Nanobody recognition of an Imm33 domain-containing protein

A protein surface that mixes hydrocarbon, charge and exposed backbone sets a binder competing tasks. It must cover nonpolar groups, give partners to the polar groups it takes from water, and do both without crowding. Here the surface belongs to an immunity protein Imm33 domain-containing protein from Bacteroidota, and the binder is a nanobody with three recognition loops, CDR1 to CDR3. All structures and verdicts on binding below come from computation, not experiment.

The target sequence: MSKKDFVNNLNTAVFTTKYILNKNSPILYVYHYEEDGAWEFSGMETDINEDDYRVLSLEEIINIDSSVLKIISMEMGYYAKRESREAEWIINKILY

The starting nanobody: QLQLVESGGGLVQAGGSMRLSCAASGSISGYVMGWHRQAPGKQRELVAAILNSVTYYDDSVKGRFTISRDNTKNTVYLQMNSLKVEDTAVYYCARLDVSSGISGDYWGQGTQVTVSS

Modelled complex:
């Protein structure tokens, strides 16, 4: 794979919701799952149906809200939450 | 093994300007590049980050600091203007690899910035 064909961060697939894409909610929750390293970005909605999820590139989600760059080095098995787009992120282990 | 080397730090009067450079021994294209700082007695904090043309700045530095990159030189810059005493810290350059977690991140040794009143 040549350098031109692959970049580690830009084309990484991430999960989000239609509510983030439609700008119905700011990004308030970010999960970095231990099982597969997947990232999930979601907002204030508490009841998200299967068909409300969307897949984007990491670059696309950062274009929506570049403030997620602050926690982008968060380890697998952790989640970050904040009360508003302007609030500090609080990072905790994901509990089963 | 990627190496990151910061330069450009030193002593500057409040209100002054300073430019930090971060030279990478390999490609930085397509990675999140960041400047972090750590003041005495404080935790390391993200100051600015860049991915392609998208940038992020901490609220404490918005309008005063500018991150940029030159992929042909594998170099990232932090232009710091209107410096304040509270900007005093060791500044670290990082290449962050979102897809591989901590094991993919690289950090420089840091460069001291001291702002005197």
């Amino acid at each position: 794979m040549s350098k031109k064909d692959f970049v580690n961060n830009l084309n990484t697939a991430v999960f989000t919701t239609k509510y983030i894409l439609n700008k119905n909610s700011p990004i308030l929750y970010v999960y970095h799952y231990e099982e597969d390293g997947a990232w999930e970005f979601s907002g204030m909605e508490t009841d998200i149906n299967e068909d409300d999820y969307r897949v984007l590139s990491l670059e696309e989600i950062i274009n929506i809200d570049s403030s997620v760059l602050k926690i982008i080095s968060m380890e697998m098995g952790y989640y970050a939450k904040r009360e508003s787009r302007e609030a500090e992120w609080i990072i905790n282990k994901i509990l089963y | 093994q990627l190496q990151l080397v910061e330069s450009g730090g030193g002593l500057v009067q409040a209100g002054g300007s300073m430019r930090l450079s971060c030279a990478a021994s390999g490609s930085i294209s397509g990675y999140v590049m960041g400047w972090h700082r750590q003041a005495p007695g404080k935790q390391r904090e993200l100051v600015a980050a860049i991915l392609n043309s998208v940038t992020y700045y901490d609220d404490s530095v918005k309008g005063r600091f500018t991150i940029s990159r030159d992929n042909t030189k594998n170099t990232v810059y932090l232009q710091m203007n209107s410096l304040k005493v509270e900007d005093t810290a060791v500044y670290y350059c990082a290449r962050l690899d979102v897809s591989s977690g901590i094991s993919g991140d690289y950090w420089g040794q840091g460069t001291q910035v001291t702002v005197s009143s």

Residues are numbered sequentially along each chain, without an antibody numbering scheme. Every mutant is made from the best design so far and compared with it. At first this is the starting nanobody, which cannot be placed on the target with confidence.

The first mutant combines V to L at position 32, in CDR1, with D to Q at position 58, in CDR2, and scores below the start. Neither design has a reliable pose, so contacts cannot explain the decline, and both substitutions are dropped.

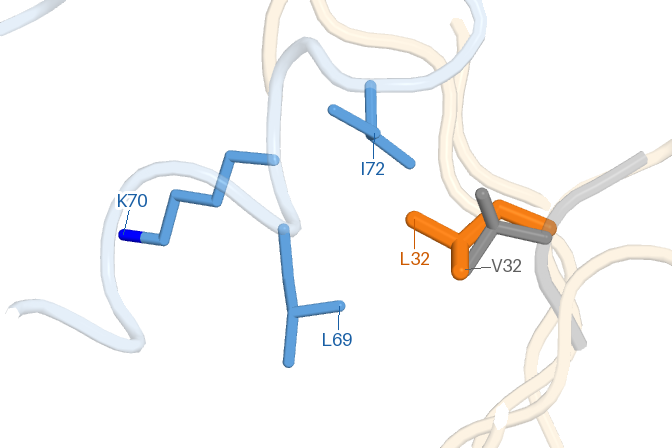
V to L at position 32 near target L69, K70 and I72, with the old binder laid onto the new pose, the old side chain gray, the new one orange and target residues blue. Throughout, dashed lines are the polar contacts of just the one model drawn; only those that persist from model to model count as bonds in the text.

S to Y at position 99, in CDR3, is computed to be favorable. A defined pose now emerges, in which the tyrosine lies against target K4, V7, G37 and M76 and makes a backbone hydrogen bond to target H32. The ring plausibly offers packing surface that serine lacks. This mutant becomes the best design so far.

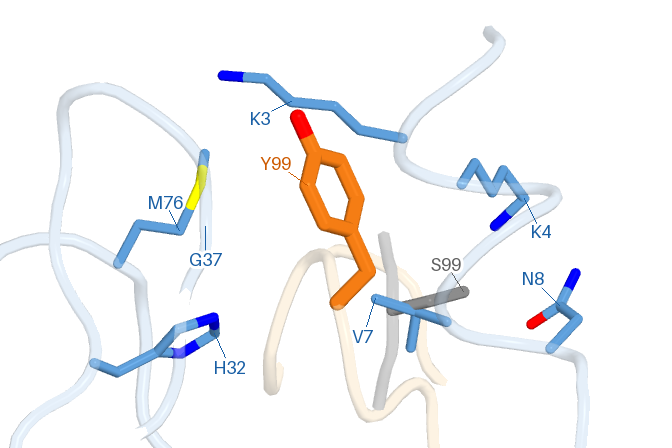
S to Y at position 99, with target K4, V7, H32, G37 and M76.

I to P at position 102, also in CDR3, leaves the score about level and is not kept. Isoleucine uses its backbone to hydrogen-bond with target S73 and E75. Proline, which has no amide hydrogen, only rests against them, and binder S103 also loses its bond to E75. The new packing may offset these losses.

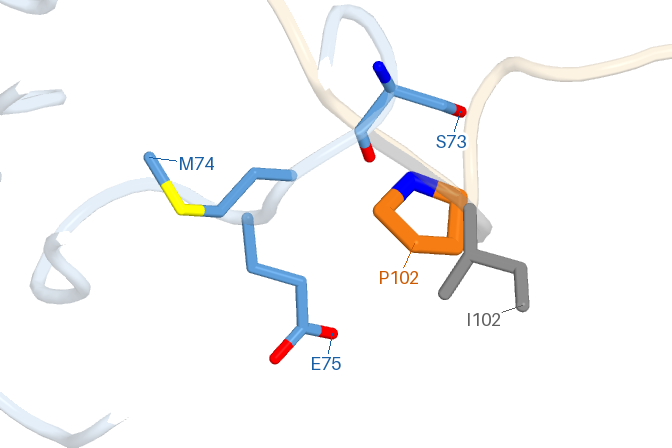
I to P at position 102, with target S73, M74 and E75.

With V to I at position 54, in CDR2, the score is essentially unchanged. The longer side chain keeps valine's contact with target I62 and reaches target N63, but hydrogen bonds from binder T55 to target S66 and from binder D105 to target S73 disappear. The trade appears even, and valine stays.

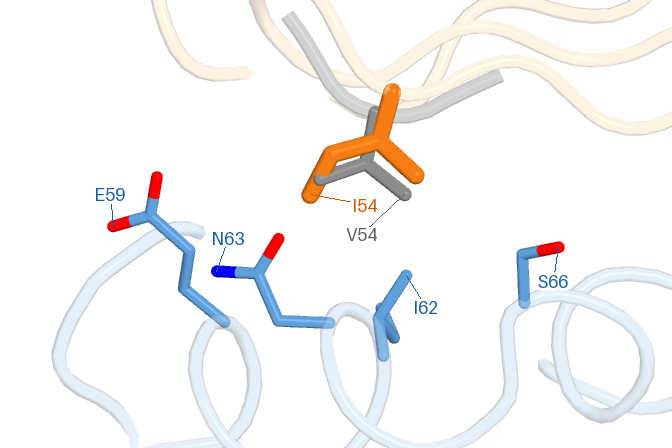
V to I at position 54, with target I62, N63 and S66.

Y to W at position 99 scores alongside the best design so far. The indole keeps the contact with target M76 and exchanges target K4, V7 and G37 for F6, while the backbone bond to target H32 persists. Binder G30 and V32 gain backbone hydrogen bonds to target L10 and N9, respectively, without evident benefit. Tyrosine is retained.

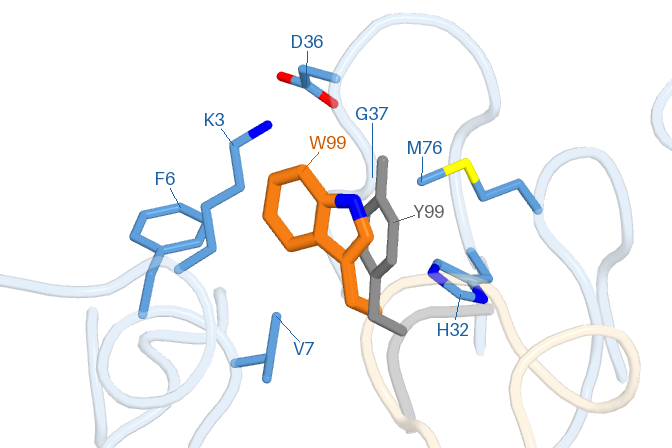
Y to W at position 99, with target F6, H32 and M76.

I to N at position 102 is computed to be neutral and is set aside. Asparagine makes the same backbone hydrogen bonds to target S73 and E75 as isoleucine, which suggests that the side chain matters little here.

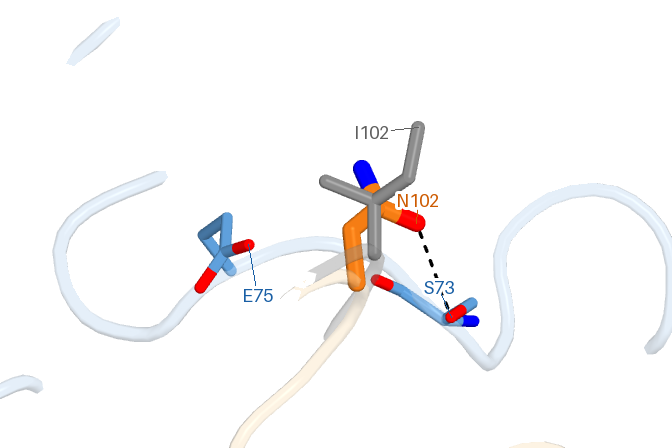
I to N at position 102, with target S73 and E75.

A mutant carrying A to Y at position 49, in CDR2, and G to S at position 101, in CDR3, is inferior by the score. Beforehand, the alanine sits against target L69 and the glycine grazes target S73, M74 and E75. Afterward, the pose is uncertain. Either enlargement could crowd the interface, but the pair does not show which, and neither is kept.

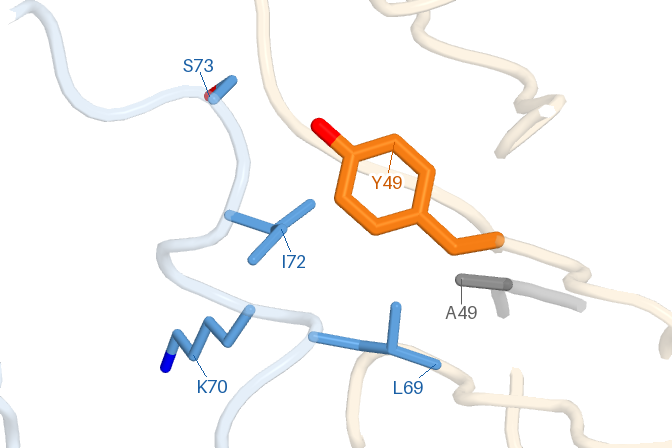
A to Y at position 49, with target L69, K70, I72 and S73.

V to E at position 54 makes no clear difference to the score. Glutamate preserves the packing against target I62 and both touches and hydrogen-bonds to target N63. The cost of partly desolvating a carboxylate may cancel that gain, and valine remains.

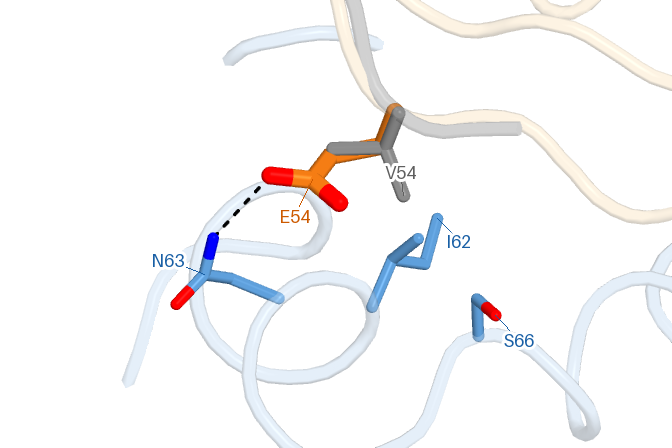
V to E at position 54, with target I62, N63 and S66.

G to H at position 101 is computed to be unfavorable. Glycine's light contact with the target loop from S73 to E75 gives way to a complex that cannot be modelled reliably. An imidazole may not fit so near the loop, or CDR3 may need glycine's flexibility. Glycine stays.

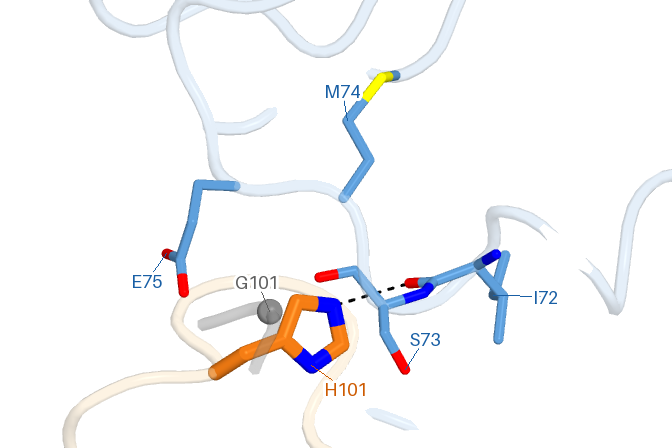
G to H at position 101, with target I72, S73, M74 and E75.

Y to R at position 56, in CDR2, scores far below the best design so far and is discarded. Tyrosine covers target S66, S67, L69 and K70, a helical stretch, whereas the arginine mutant has no dependable pose. Repulsion between arginine and target K70 is a reasonable inference.

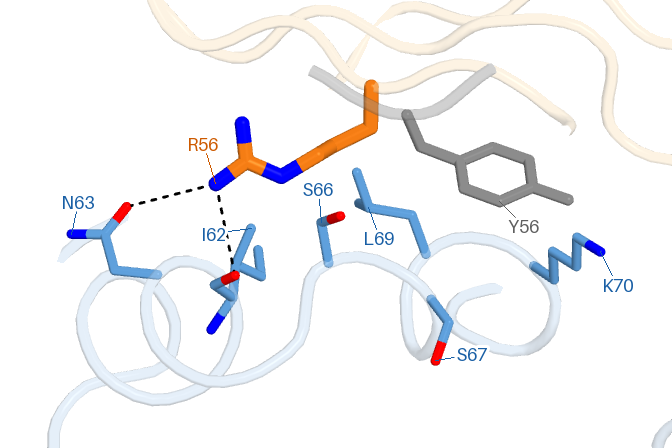
Y to R at position 56, with target S66, S67, L69 and K70.

Together, Y to L at position 56 and Y to S at position 99 are inferior by the score. One ring leaves the target helix around L69, the other leaves target K4, V7, G37 and M76, and the placement becomes doubtful. Because the start also has S99 and an uncertain pose, leucine cannot be singled out. Both tyrosines are retained.

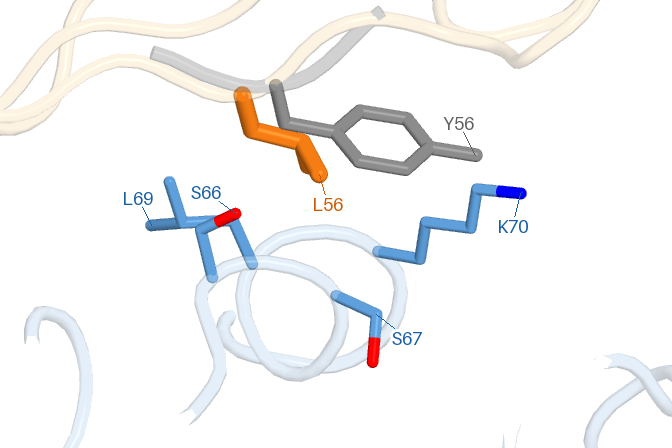
Y to L at position 56, with target S66, S67, L69 and K70.

Together, Y to D at position 56 and D to N at position 105, in CDR3, are far superior by the score. Aspartate stays against target S66, L69 and K70 and adds a salt bridge to K70, while asparagine keeps the hydrogen bond to target S73. Binder L51 and V54 gain packing on target I62 and S66, respectively, and binder Y57 gains a backbone hydrogen bond to target K70. Backbone bonds from binder T55 to target S66 and binder I102 to target E75 are lost. Charge pairing would fit the opposite result with arginine, although neither substitution is tested alone. Both are carried forward.

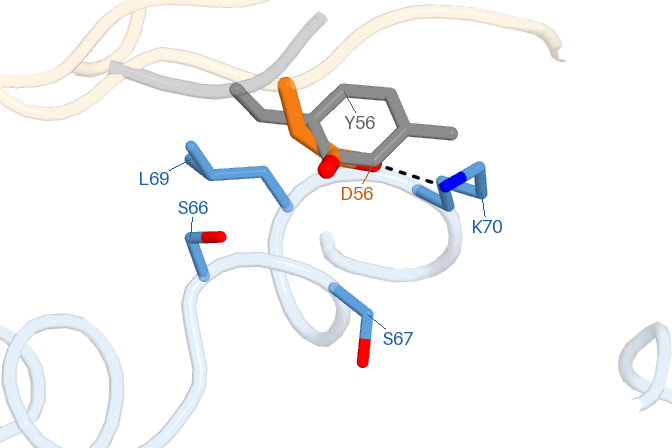
Y to D at position 56, with target S66, S67, L69 and K70.

The score holds steady with D to S at position 97, in CDR3. A salt bridge to target K4 gives way to glancing contact with target I72 and S73, and binder Y99 loses its bond to target H32. In possible compensation, binder D56 hydrogen-bonds to target S66, binder V98 meets target W39, and binder Y106 meets target K4. The substitution is not adopted.

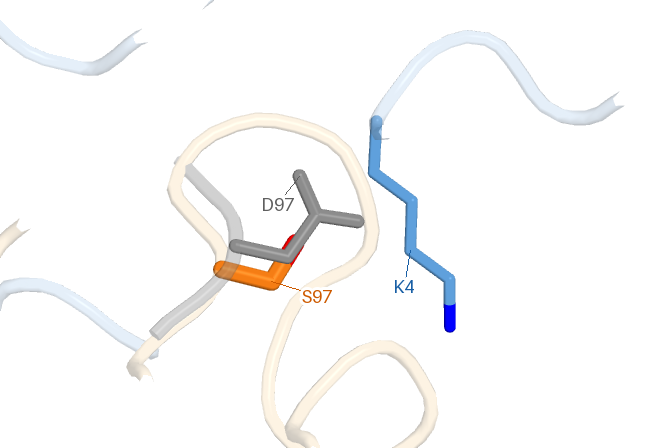
D to S at position 97, with target K4.

I to K at position 102 scores about the same as the best design so far. The main-chain bond with target S73 survives, packing on target E75 becomes a backbone hydrogen bond, and binder D56 gains a bond to target S66. Lysine forms no salt bridge with the nearby glutamate, and isoleucine stays.

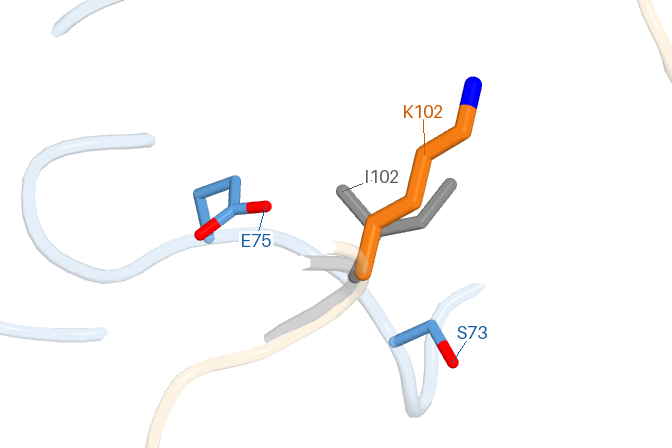
I to K at position 102, with target S73 and E75.

Combining V to T at position 32 with V to H at position 54 is computed to be unfavorable. Threonine adds a hydrogen bond to target N9 but loses contact with target L69. Histidine touches and bonds to target N63 but leaves target S66. Elsewhere, binder L51 parts from target E59, and binder I102 regains its backbone bond to target E75. The added hydrogen bonds apparently fail to repay the lost packing, though the blame cannot be divided. Both valines remain.

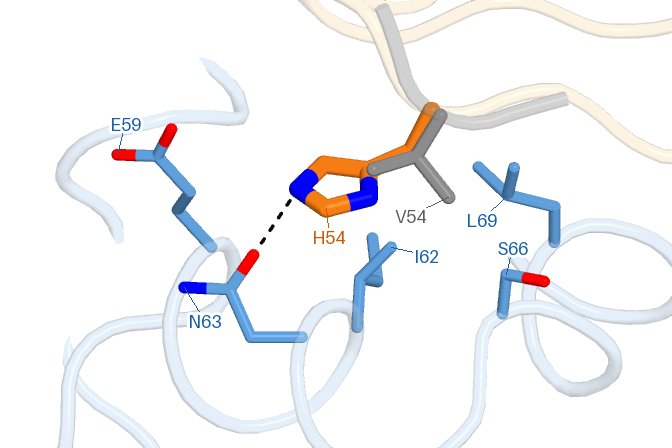
V to H at position 54, with target E59, I62, N63 and S66.

Y to G at position 99 scores far above the best design so far and is kept. Tyrosine, by now packing only against target K4 and bonding to target H32, gives way to a glycine that pairs backbone to backbone with target I72, and the pose shifts. Binder T55 and D56 gain hydrogen bonds to target S66, and D56 gains another to the backbone of target S67. Binder L96 loses contact with target I72, and binder V98 loses its contact with target N9 and its backbone bond to target W39. The ring seems useful relative to serine in the earlier setting, whereas glycine may allow a closer arrangement of the main chain.

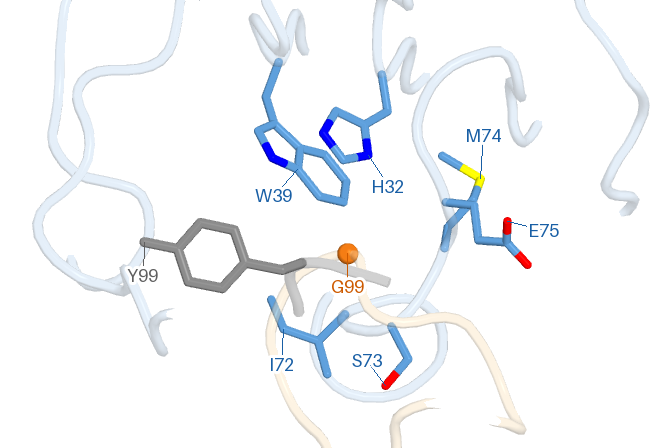
Y to G at position 99, with the old binder laid onto the new pose, near target H32, W39, I72 and S73.

This last mutant is the best overall. It differs from the start by D56, G99 and N105, scores far above it, and has a confidently predicted interface.

Its sequence: QLQLVESGGGLVQAGGSMRLSCAASGSISGYVMGWHRQAPGKQRELVAAILNSVTDYDDSVKGRFTISRDNTKNTVYLQMNSLKVEDTAVYYCARLDVGSGISGNYWGQGTQVTVSS

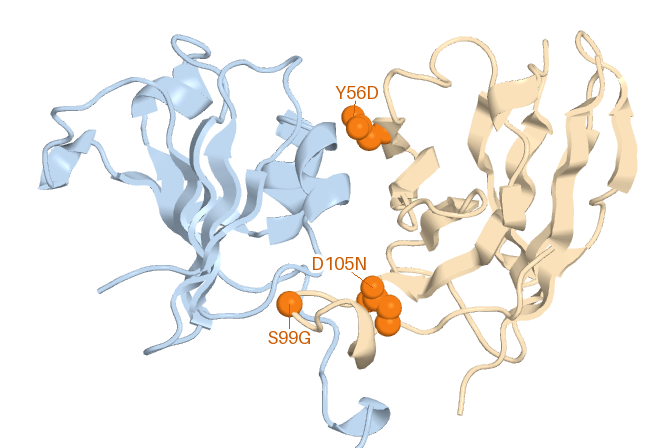
The final complex, with the target pale blue, the binder pale orange and the side chains that differ from the start as orange spheres.

The predictions favor a binder that covers the target's nonpolar patch with modest aliphatic side chains. Binder V32, A49, L51, V54 and V98 together meet target L10, W39, L58, I62, L69 and I72. Beside this patch, they favor aspartate at binder position 56, paired with target K70 and hydrogen-bonded to target S66 and S67, in company with binder N105, which bonds to target K3 and S73. In CDR3 they favor glycine at positions 99 and 101, with the main chain from 99 to 101 bonding to that of target I72 and S73.

Binder position 102 tolerates varied side chains, and position 54 accepts isoleucine or glutamate without predicted gain. The features to avoid are arginine at position 56 and bulk at position 101. On the weaker evidence of paired substitutions, the predictions also disfavor a large ring at position 49 and trading nonpolar packing for hydrogen bonds at positions 32 and 54.